# Nanobody binding to a DRBM domain-containing protein

The target is a DRBM domain-containing protein from Clavulina sp. PMI_390.

Target sequence: MPFISRNLIFFHNTIAIPRSLSYDWDIVRGWDPEGQERWCVTLIIEGTHVAKGYGKDIAWAKDKACWEYCTAKGLHPPSY

Starting nanobody, numbered sequentially along the chain: QVQLQESGGGLVQAGSSLRLACAATGSIFSKLVMGWYRQAPGKQRGMVAIITSEGYTFYADSVKGRFTISRDNAKNTVYLQMNSLKPEDTATYYCHAFDISATRRYTPEDNYWGQGTQVTVSS

This is the structural model for those sequences.
Amino acid sequence: MPFISRNLIFFHNTIAIPRSLSYDWDIVRGWDPEGQERWCVTLIIEGTHVAKGYGKDIAWAKDKACWEYCTAKGLHPPSY
Amino acid sequence: QVQLQESGGGLVQAGSSLRLACAATGSIFSKLVMGWYRQAPGKQRGMVAIITSEGYTFYADSVKGRFTISRDNAKNTVYLQMNSLKPEDTATYYCHAFDISATRRYTPEDNYWGQGTQVTVSS
């Protein structure tokens, strides 16, 4: 199954665009909370580090960071 | 550097249908997340429908069941079929494109927008 960046798409279109936000990523290779070596991606909104995601690849880790941010705000990406 | 051109807008009565089209040039169309936004006077620009490069779709709740987004990669074109139009659908409709695979910092200027096409639905 192809990976779909559903949470990044949701964040981008429902939060970043309507609010004219800039965002960036801090991307490092490191260890997740379970001790597995992963990409560690931090979502940065207008200079503030707001959420972090881990994954085997950068796209997955970015999407997870967006999921963490949206979930913390009480938002839910649409079902497919 | 993607250029987007909308067409298909107009003035119609409530209950009518319209089909918007957006032709894209420049970048590799098949890698873009494409979509439609709309903006009425005095309102913020709002998402209507999104279609991914893989063909997955997202809709605003207000248009689900009435609007259908589709893409034709051979023609570098995205479509919005709008059925059962209501006066509250009156807006300027903008085609939108975004390369989700970019790894650089994002600013609002990294979105690609068309010039807009007017849809007016009278009661």

All structures and outcomes described here are computed predictions, and none has been tested by experiment.

## The CDR3 and CDR2 contact surfaces

The first variant, P108H, replaces a proline in the binder's CDR3 that rests against target loop residues Ser20 and Leu21. With this mutation, binding is expected to decrease relative to the parent sequence, the best design so far.

The variant cannot be placed on the target with confidence, so its contacts are unknown. Proline restricts the backbone and may help to shape CDR3, a job histidine would do poorly. Pro108 stays.

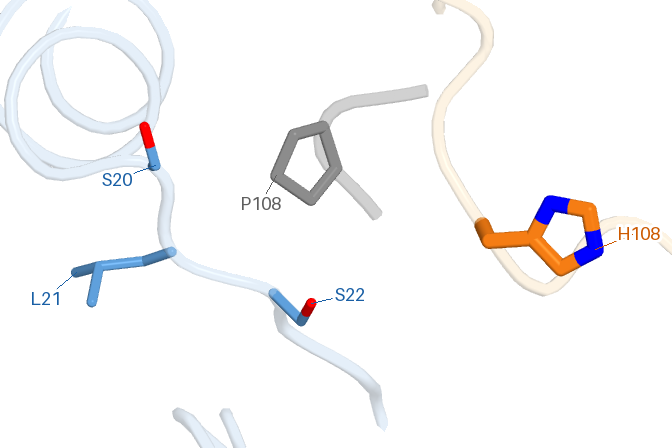
P108H laid onto the parent's pose, with the old side chain in gray, the new one in orange and target Ser20, Leu21 and Ser22 in blue. Only one of the repeated predictions is pictured each time, with dashes for its possible hydrogen bonds; the text goes by what most predictions agree on, which may be fewer bonds.

F58L changes a CDR2 phenylalanine that touches target Arg6, Ile9, Pro78 and Tyr80. The predicted effect is a tighter hold on the target.

Leu58 lies against target Phe10, while binder Tyr56 picks up target Arg6 and Ile9, and binder Glu54 reaches target Pro2. A smaller hydrophobic side chain may let the rest of CDR2 settle more closely. F58L joins the parent sequence.

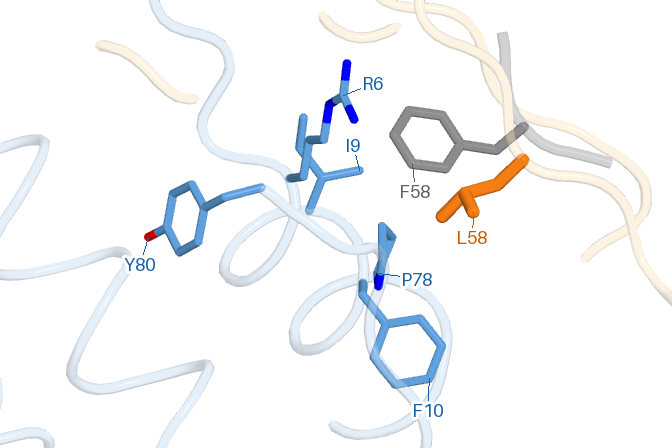
F58L with target Arg6, Ile9, Phe10, Pro78 and Tyr80.

Y106W enlarges a CDR3 tyrosine that contacts target His12 and Tyr23 and makes a backbone-to-backbone hydrogen bond with the latter, a strand residue. The prediction places Y106W below the parent sequence.

Trp106 keeps both contacts and the hydrogen bond, so these do not explain the decline. The bulkier indole may fit less comfortably between helix and strand. Tyr106 is retained.

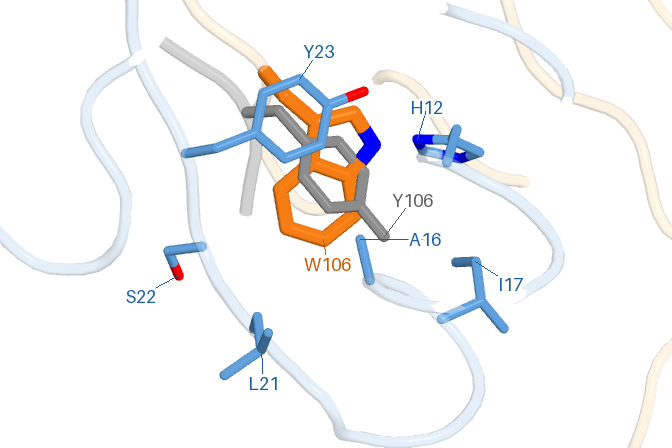
Y106W with nearby target residues, including His12, Leu21 and Tyr23.

F98Y adds a hydroxyl to a CDR3 ring that sits against target His12. For this variant, the predicted binding verdict is neutral.

Tyr98 still meets His12, and binder Glu54 loses touch with target Pro2. The hydroxyl makes no hydrogen bond to the target and seems to add little. The mutation is not carried forward.

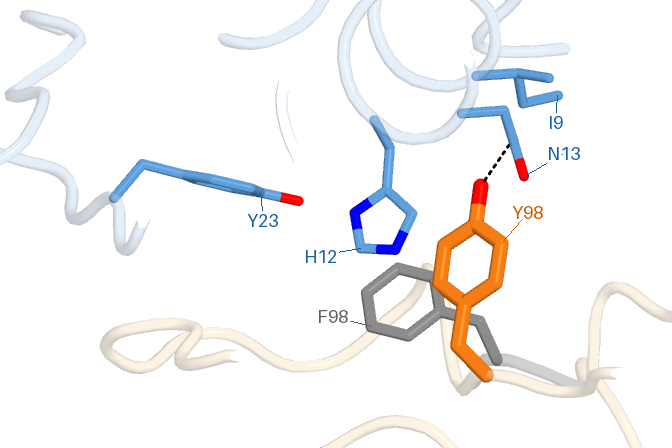
F98Y with target Ile9, His12, Asn13 and Tyr23.

E54L replaces a CDR2 glutamate lying against Pro2 and Ile4, near the target's N-terminus. Binding is expected to weaken relative to the parent sequence.

Leu54 only grazes these two residues. Although both are nonpolar, the branched leucine may lack the reach to pack against them, and glutamate may better suit a position that also meets water. Glu54 stays.

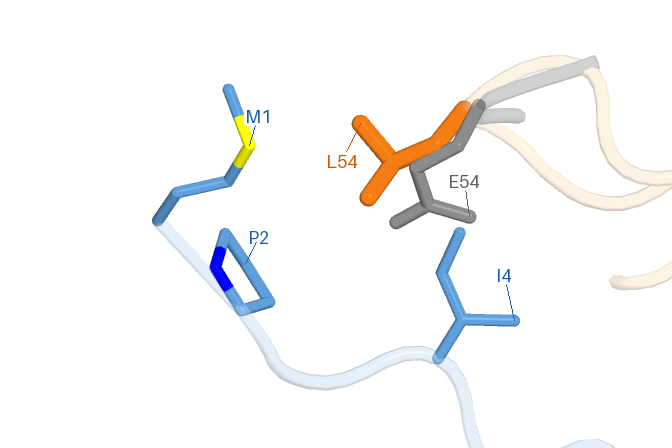
E54L with target Met1, Pro2 and Ile4.

## Around the target's His12 and N-terminal segment

N111D turns a CDR3 amide into a carboxylate of nearly the same shape. The original asparagine hydrogen-bonds to target His12 and touches target Ile17. The modelled hold on the target becomes tighter.

Asp111 has the same partners, which points to charge as the likely cause. A carboxylate is a strong hydrogen-bond acceptor, particularly if the histidine is partly protonated. The parent sequence now carries F58L+N111D.

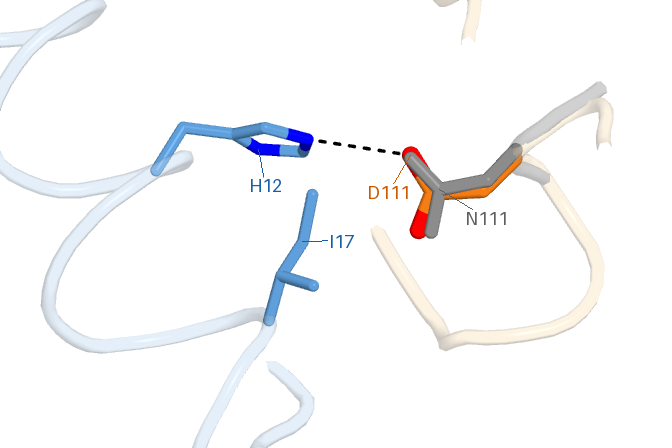
N111D with target His12 and Ile17.

Y56D removes a CDR2 ring that spans target Ile4, Arg6 and Ile9. The prediction puts Y56D level with the parent sequence.

Asp56 contacts target Phe3 instead, as does binder Thr52, and Val33 in CDR1 meets target Ile9. These new contacts may make up for the missing ring. With no net gain, Tyr56 remains.

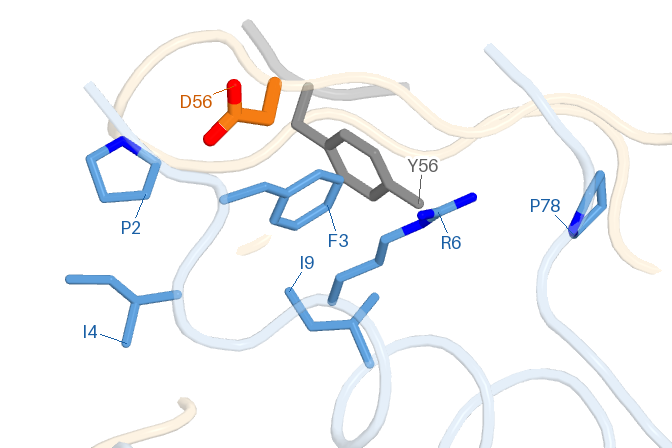
Y56D with nearby target residues, including Phe3, Ile4, Arg6 and Ile9.

## The middle of CDR3

T107K puts a long, positive side chain in place of a binder threonine that only brushes target Ser22. The computed verdict on binding is neutral.

Lys107 is just as marginal a neighbor of Ser22 and forms no salt bridge with the target. This side chain probably has little part in the interface, and Thr107 is kept.

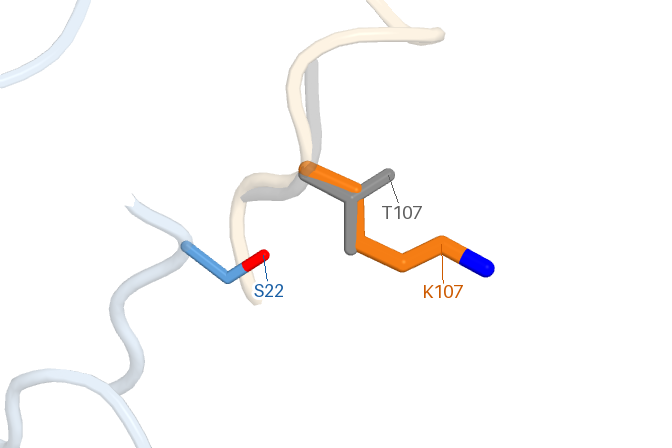
T107K with target Ser22.

I100K introduces the same charge at a binder isoleucine that packs against Ile9 on the target's helix. Binding is expected to fall far below that of the parent sequence.

The nanobody adopts a different pose, in which Lys100 hydrogen-bonds to the backbone of target Ser20, touches target Leu21 and forms a salt bridge with target Glu46. Burying a charge against Ile9 is probably too costly, and attractive contacts in another pose need not repay the loss of the original fit. Ile100 stays.

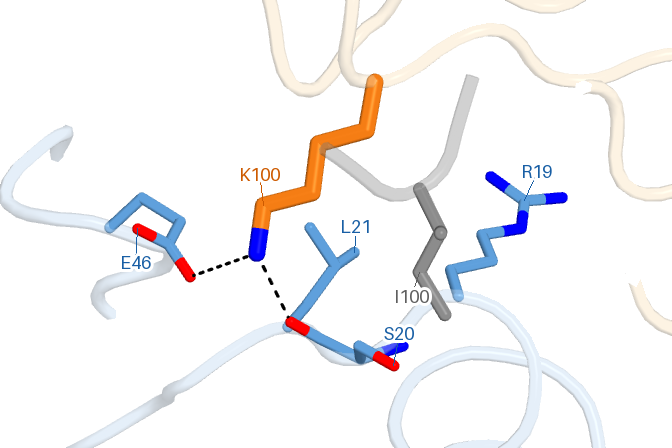
I100K, with the parent laid onto the variant's pose, beside target Arg19, Ser20, Leu21 and Glu46.

R104G strips the side chain from a binder arginine that lies against target Trp25 and also has a backbone hydrogen bond with it. The prediction ranks R104G above the parent sequence.

Gly104 makes only glancing contact with target Tyr23, Asp24 and Trp25. Elsewhere, binder Val33 gains target Ile9, and binder Asp111 loses target Ile17. The local contacts do not account for the gain, though glycine's backbone freedom may let the loop relax. The parent sequence becomes F58L+R104G+N111D.

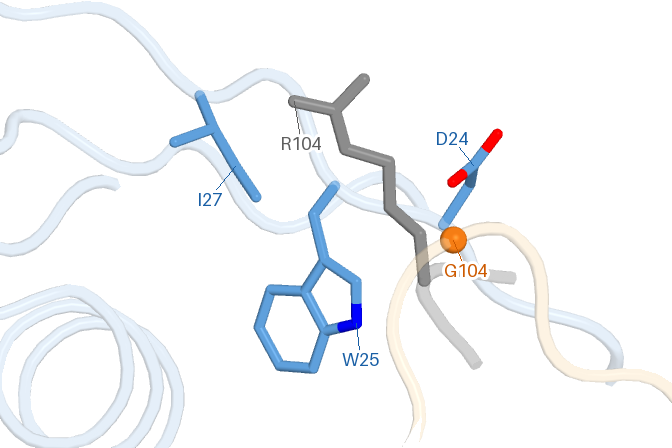
R104G with target Asp24, Trp25 and Ile27.

## The target's helical face and its edges

L58F restores the original CDR2 phenylalanine, replacing a leucine that now touches target Phe10 and Pro78. The predicted hold on the target is much looser.

Phe58 returns to target Arg6, Ile9 and Tyr80, and binder Tyr56 loses its contact with Arg6. This mirrors F58L and supports the idea that the larger ring competes with its CDR2 neighbor for space. Leu58 is retained.

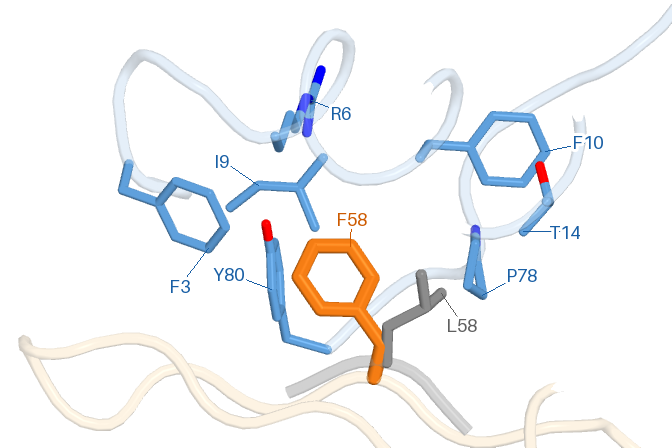
L58F with nearby target residues, including Arg6, Ile9, Phe10, Pro78 and Tyr80.

A102R lengthens a CDR3 alanine that scarcely reaches target Lys62. For this variant, the expected effect on binding is neutral.

Arg102 also stays at the fringe of Lys62, perhaps too far away for the like charges to matter. Binder Asp111 regains target Ile17, while binder Tyr56 and Leu58 lose target Tyr80 and Pro78, respectively. Ala102 stays.

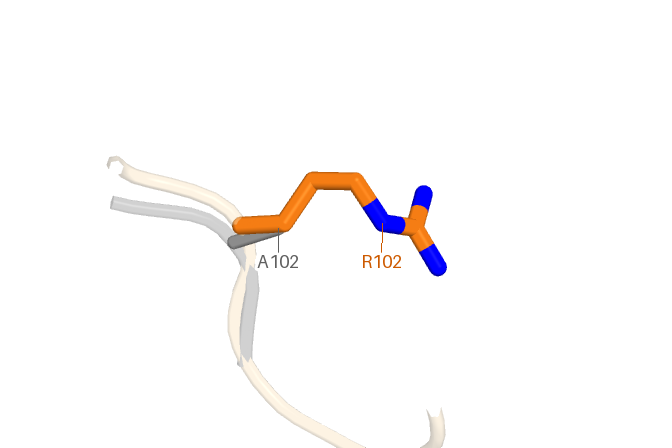
A102R, with no target residue close enough to be drawn.

Y56Q places a neutral amide where the CDR2 tyrosine contacts target Ile4, Arg6, Ile9 and Tyr80. Binding is expected to stay level with the parent sequence.

Gln56 shifts to target Phe3, just as aspartate does. Two different polar replacements suggest that the ring is dispensable despite its broad footprint. Neither improves on it, so Tyr56 is kept.

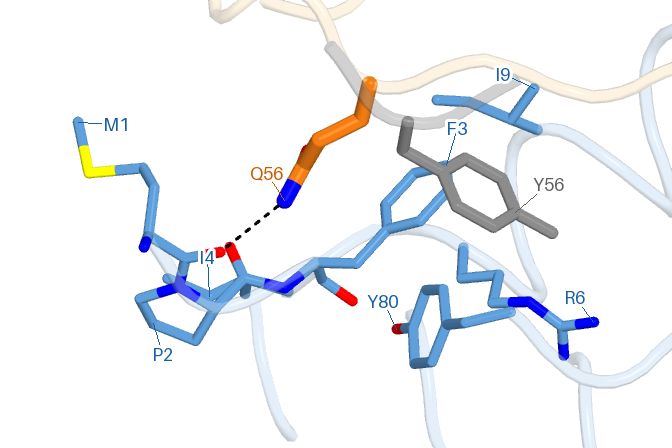
Y56Q with nearby target residues, including Phe3, Ile4, Arg6, Ile9 and Tyr80.

D111Q exchanges the CDR3 aspartate that hydrogen-bonds to target His12 for a longer, uncharged residue. The modelled hold on the target becomes far looser.

Gln111 loses that bond and only skims target Ile17. Binder Met47 gains target Asn13, but binder Val33 and Tyr56 part from target Ile9 and Tyr80, and the backbone hydrogen bond from binder Arg105 to target Asp24 disappears. Since asparagine and aspartate both bond to His12, short length seems to set the geometry, with charge adding to it. Asp111 remains.

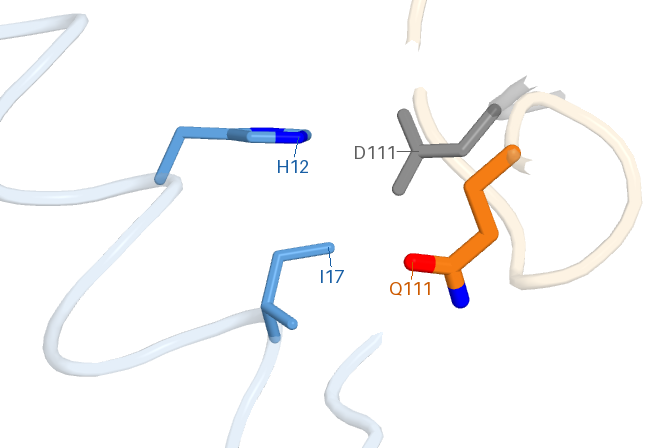
D111Q with target His12 and Ile17.

L58K puts a charge on the binder position that rests against target Phe10 and Pro78. The prediction places L58K far below the parent sequence.

The nanobody docks differently, with Lys58 hydrogen-bonding to target Ser22 and the backbone of target Ser20, and pairing with target Glu46 in a salt bridge. As with I100K, a lysine at a nonpolar contact appears to favor polar partners at the expense of the original interface. Leu58 stays.

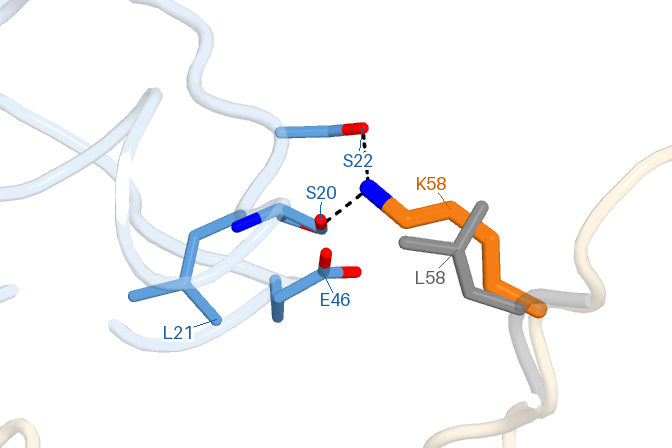
L58K, with the parent laid onto the variant's pose, beside target Ser20, Leu21, Ser22 and Glu46.

## CDR3 between helix and strand

F98Y is now made in a parent sequence that includes R104G+N111D, where binder Phe98 touches target Ile9 as well as His12. The predicted binding verdict is unfavorable.

Tyr98 keeps His12 and gains a hydrogen bond to target Asn13, which binder Met47 also contacts. However, both Tyr98 and binder Val33 lose Ile9, and CDR2 loses target Pro78 and Tyr80. Satisfying the hydroxyl may draw the binder away from useful packing, so a mutation that is neutral in one background can be costly in another. Phe98 is retained.

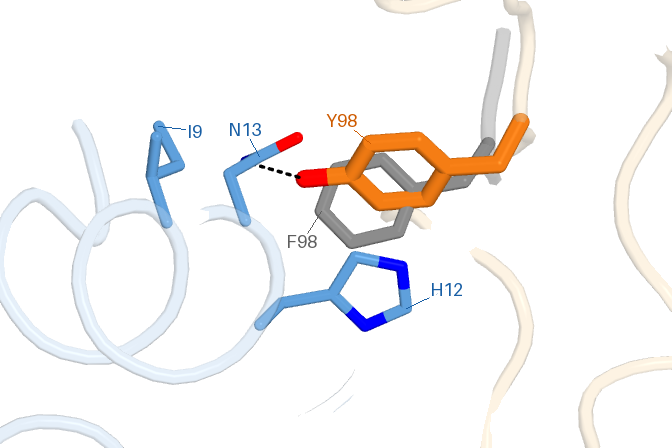
F98Y with target Ile9, His12 and Asn13.

Y106R replaces the binder tyrosine that lies against target His12 and Tyr23 and pairs with the backbone of Tyr23. Binding is expected to be about equal to that of the parent sequence.

Arg106 keeps both interactions with Tyr23 but gives up His12. Binder Met47 and Phe98 gain target Asn13 and Leu8, while binder Tyr56, Leu58 and His96 lose target Tyr80, Pro78 and Ile17, respectively. The backbone bond needs no aromatic ring, and flexible arginine may adapt where rigid tryptophan cannot. Tyr106 stays.

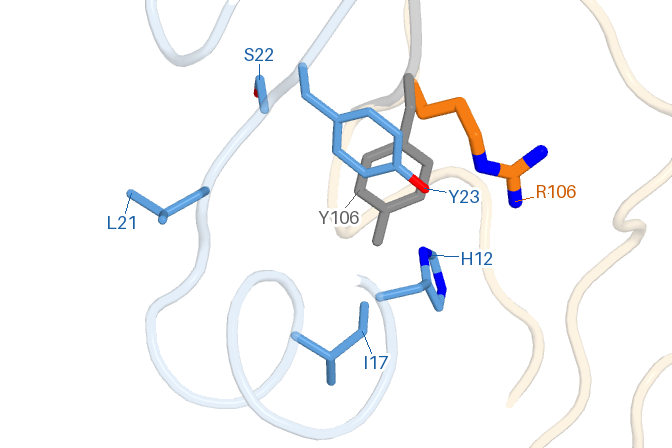
Y106R with nearby target residues, including His12, Ile17 and Tyr23.

R105Y changes a binder arginine that packs against target Asp24 and makes a backbone hydrogen bond to it. The predicted effect is a looser hold on the target.

Tyr105 preserves both interactions and adds target Ser22, but binder Val33, Tyr56 and Leu58 lose target Ile9, Tyr80 and Pro78, respectively. The cost may come from these distant losses or from removing a positive charge beside Asp24, although no salt bridge is modelled there. Arg105 is kept.

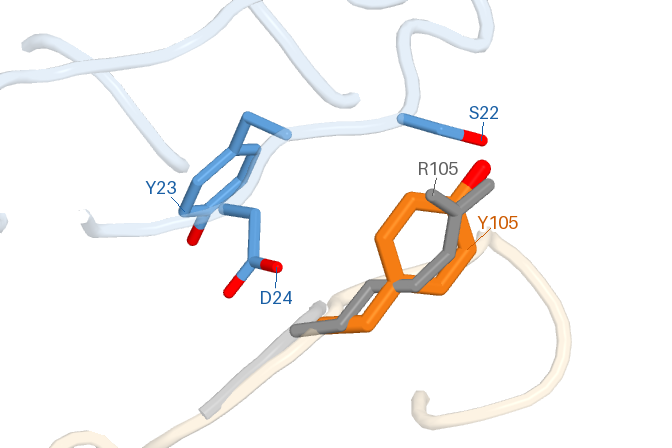
R105Y with target Ser22, Tyr23 and Asp24.

## The interface as a whole

The best design carries F58L+R104G+N111D. It is predicted to bind far better than the starting nanobody, and its interface is modelled with confidence.

Final sequence: QVQLQESGGGLVQAGSSLRLACAATGSIFSKLVMGWYRQAPGKQRGMVAIITSEGYTLYADSVKGRFTISRDNAKNTVYLQMNSLKPEDTATYYCHAFDISATGRYTPEDDYWGQGTQVTVSS

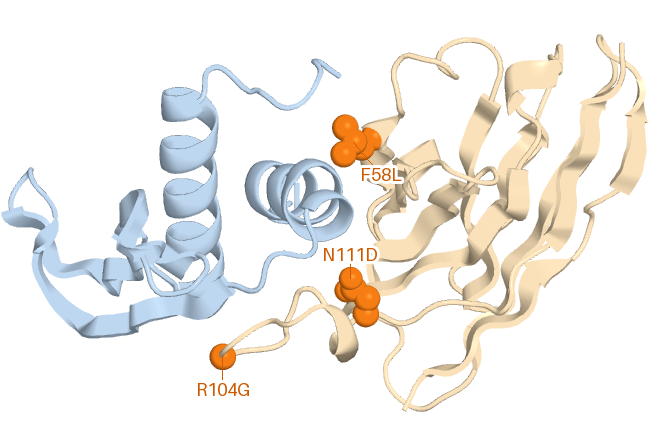
The final complex, with the target in pale blue, the binder in pale orange and the side chains that differ from the start as orange spheres.

The predictions favor a binder that covers the target's helix with nonpolar side chains. Binder Val33, Ile50, Phe98 and Ile100 gather around target Ile9, and position 58 does best with a compact leucine against target Phe10 and Pro78. Binder Tyr37, His96 and Trp113 cover target Ile17, with Tyr37 also hydrogen-bonding to target Asn13, although no variant tests these three.

Among polar contacts, the predictions favor a short, acidic residue at binder position 111, facing target His12. Binder Arg105 and Tyr106 make backbone hydrogen bonds along the target strand at Asp24 and Tyr23. Nearby in CDR3, glycine is preferred to arginine at 104 and proline to histidine at 108, possibly for loop shape. Binder positions 56, 102 and 107 tolerate the replacements tried, and 106 accepts arginine.

The largest predicted penalties, and so the first things to avoid in the binder, are lysine at 58 or 100, phenylalanine at 58 and glutamine at 111. Leucine at 54, tyrosine at 105, tryptophan at 106 and, in the final background, tyrosine at 98 are also disfavored.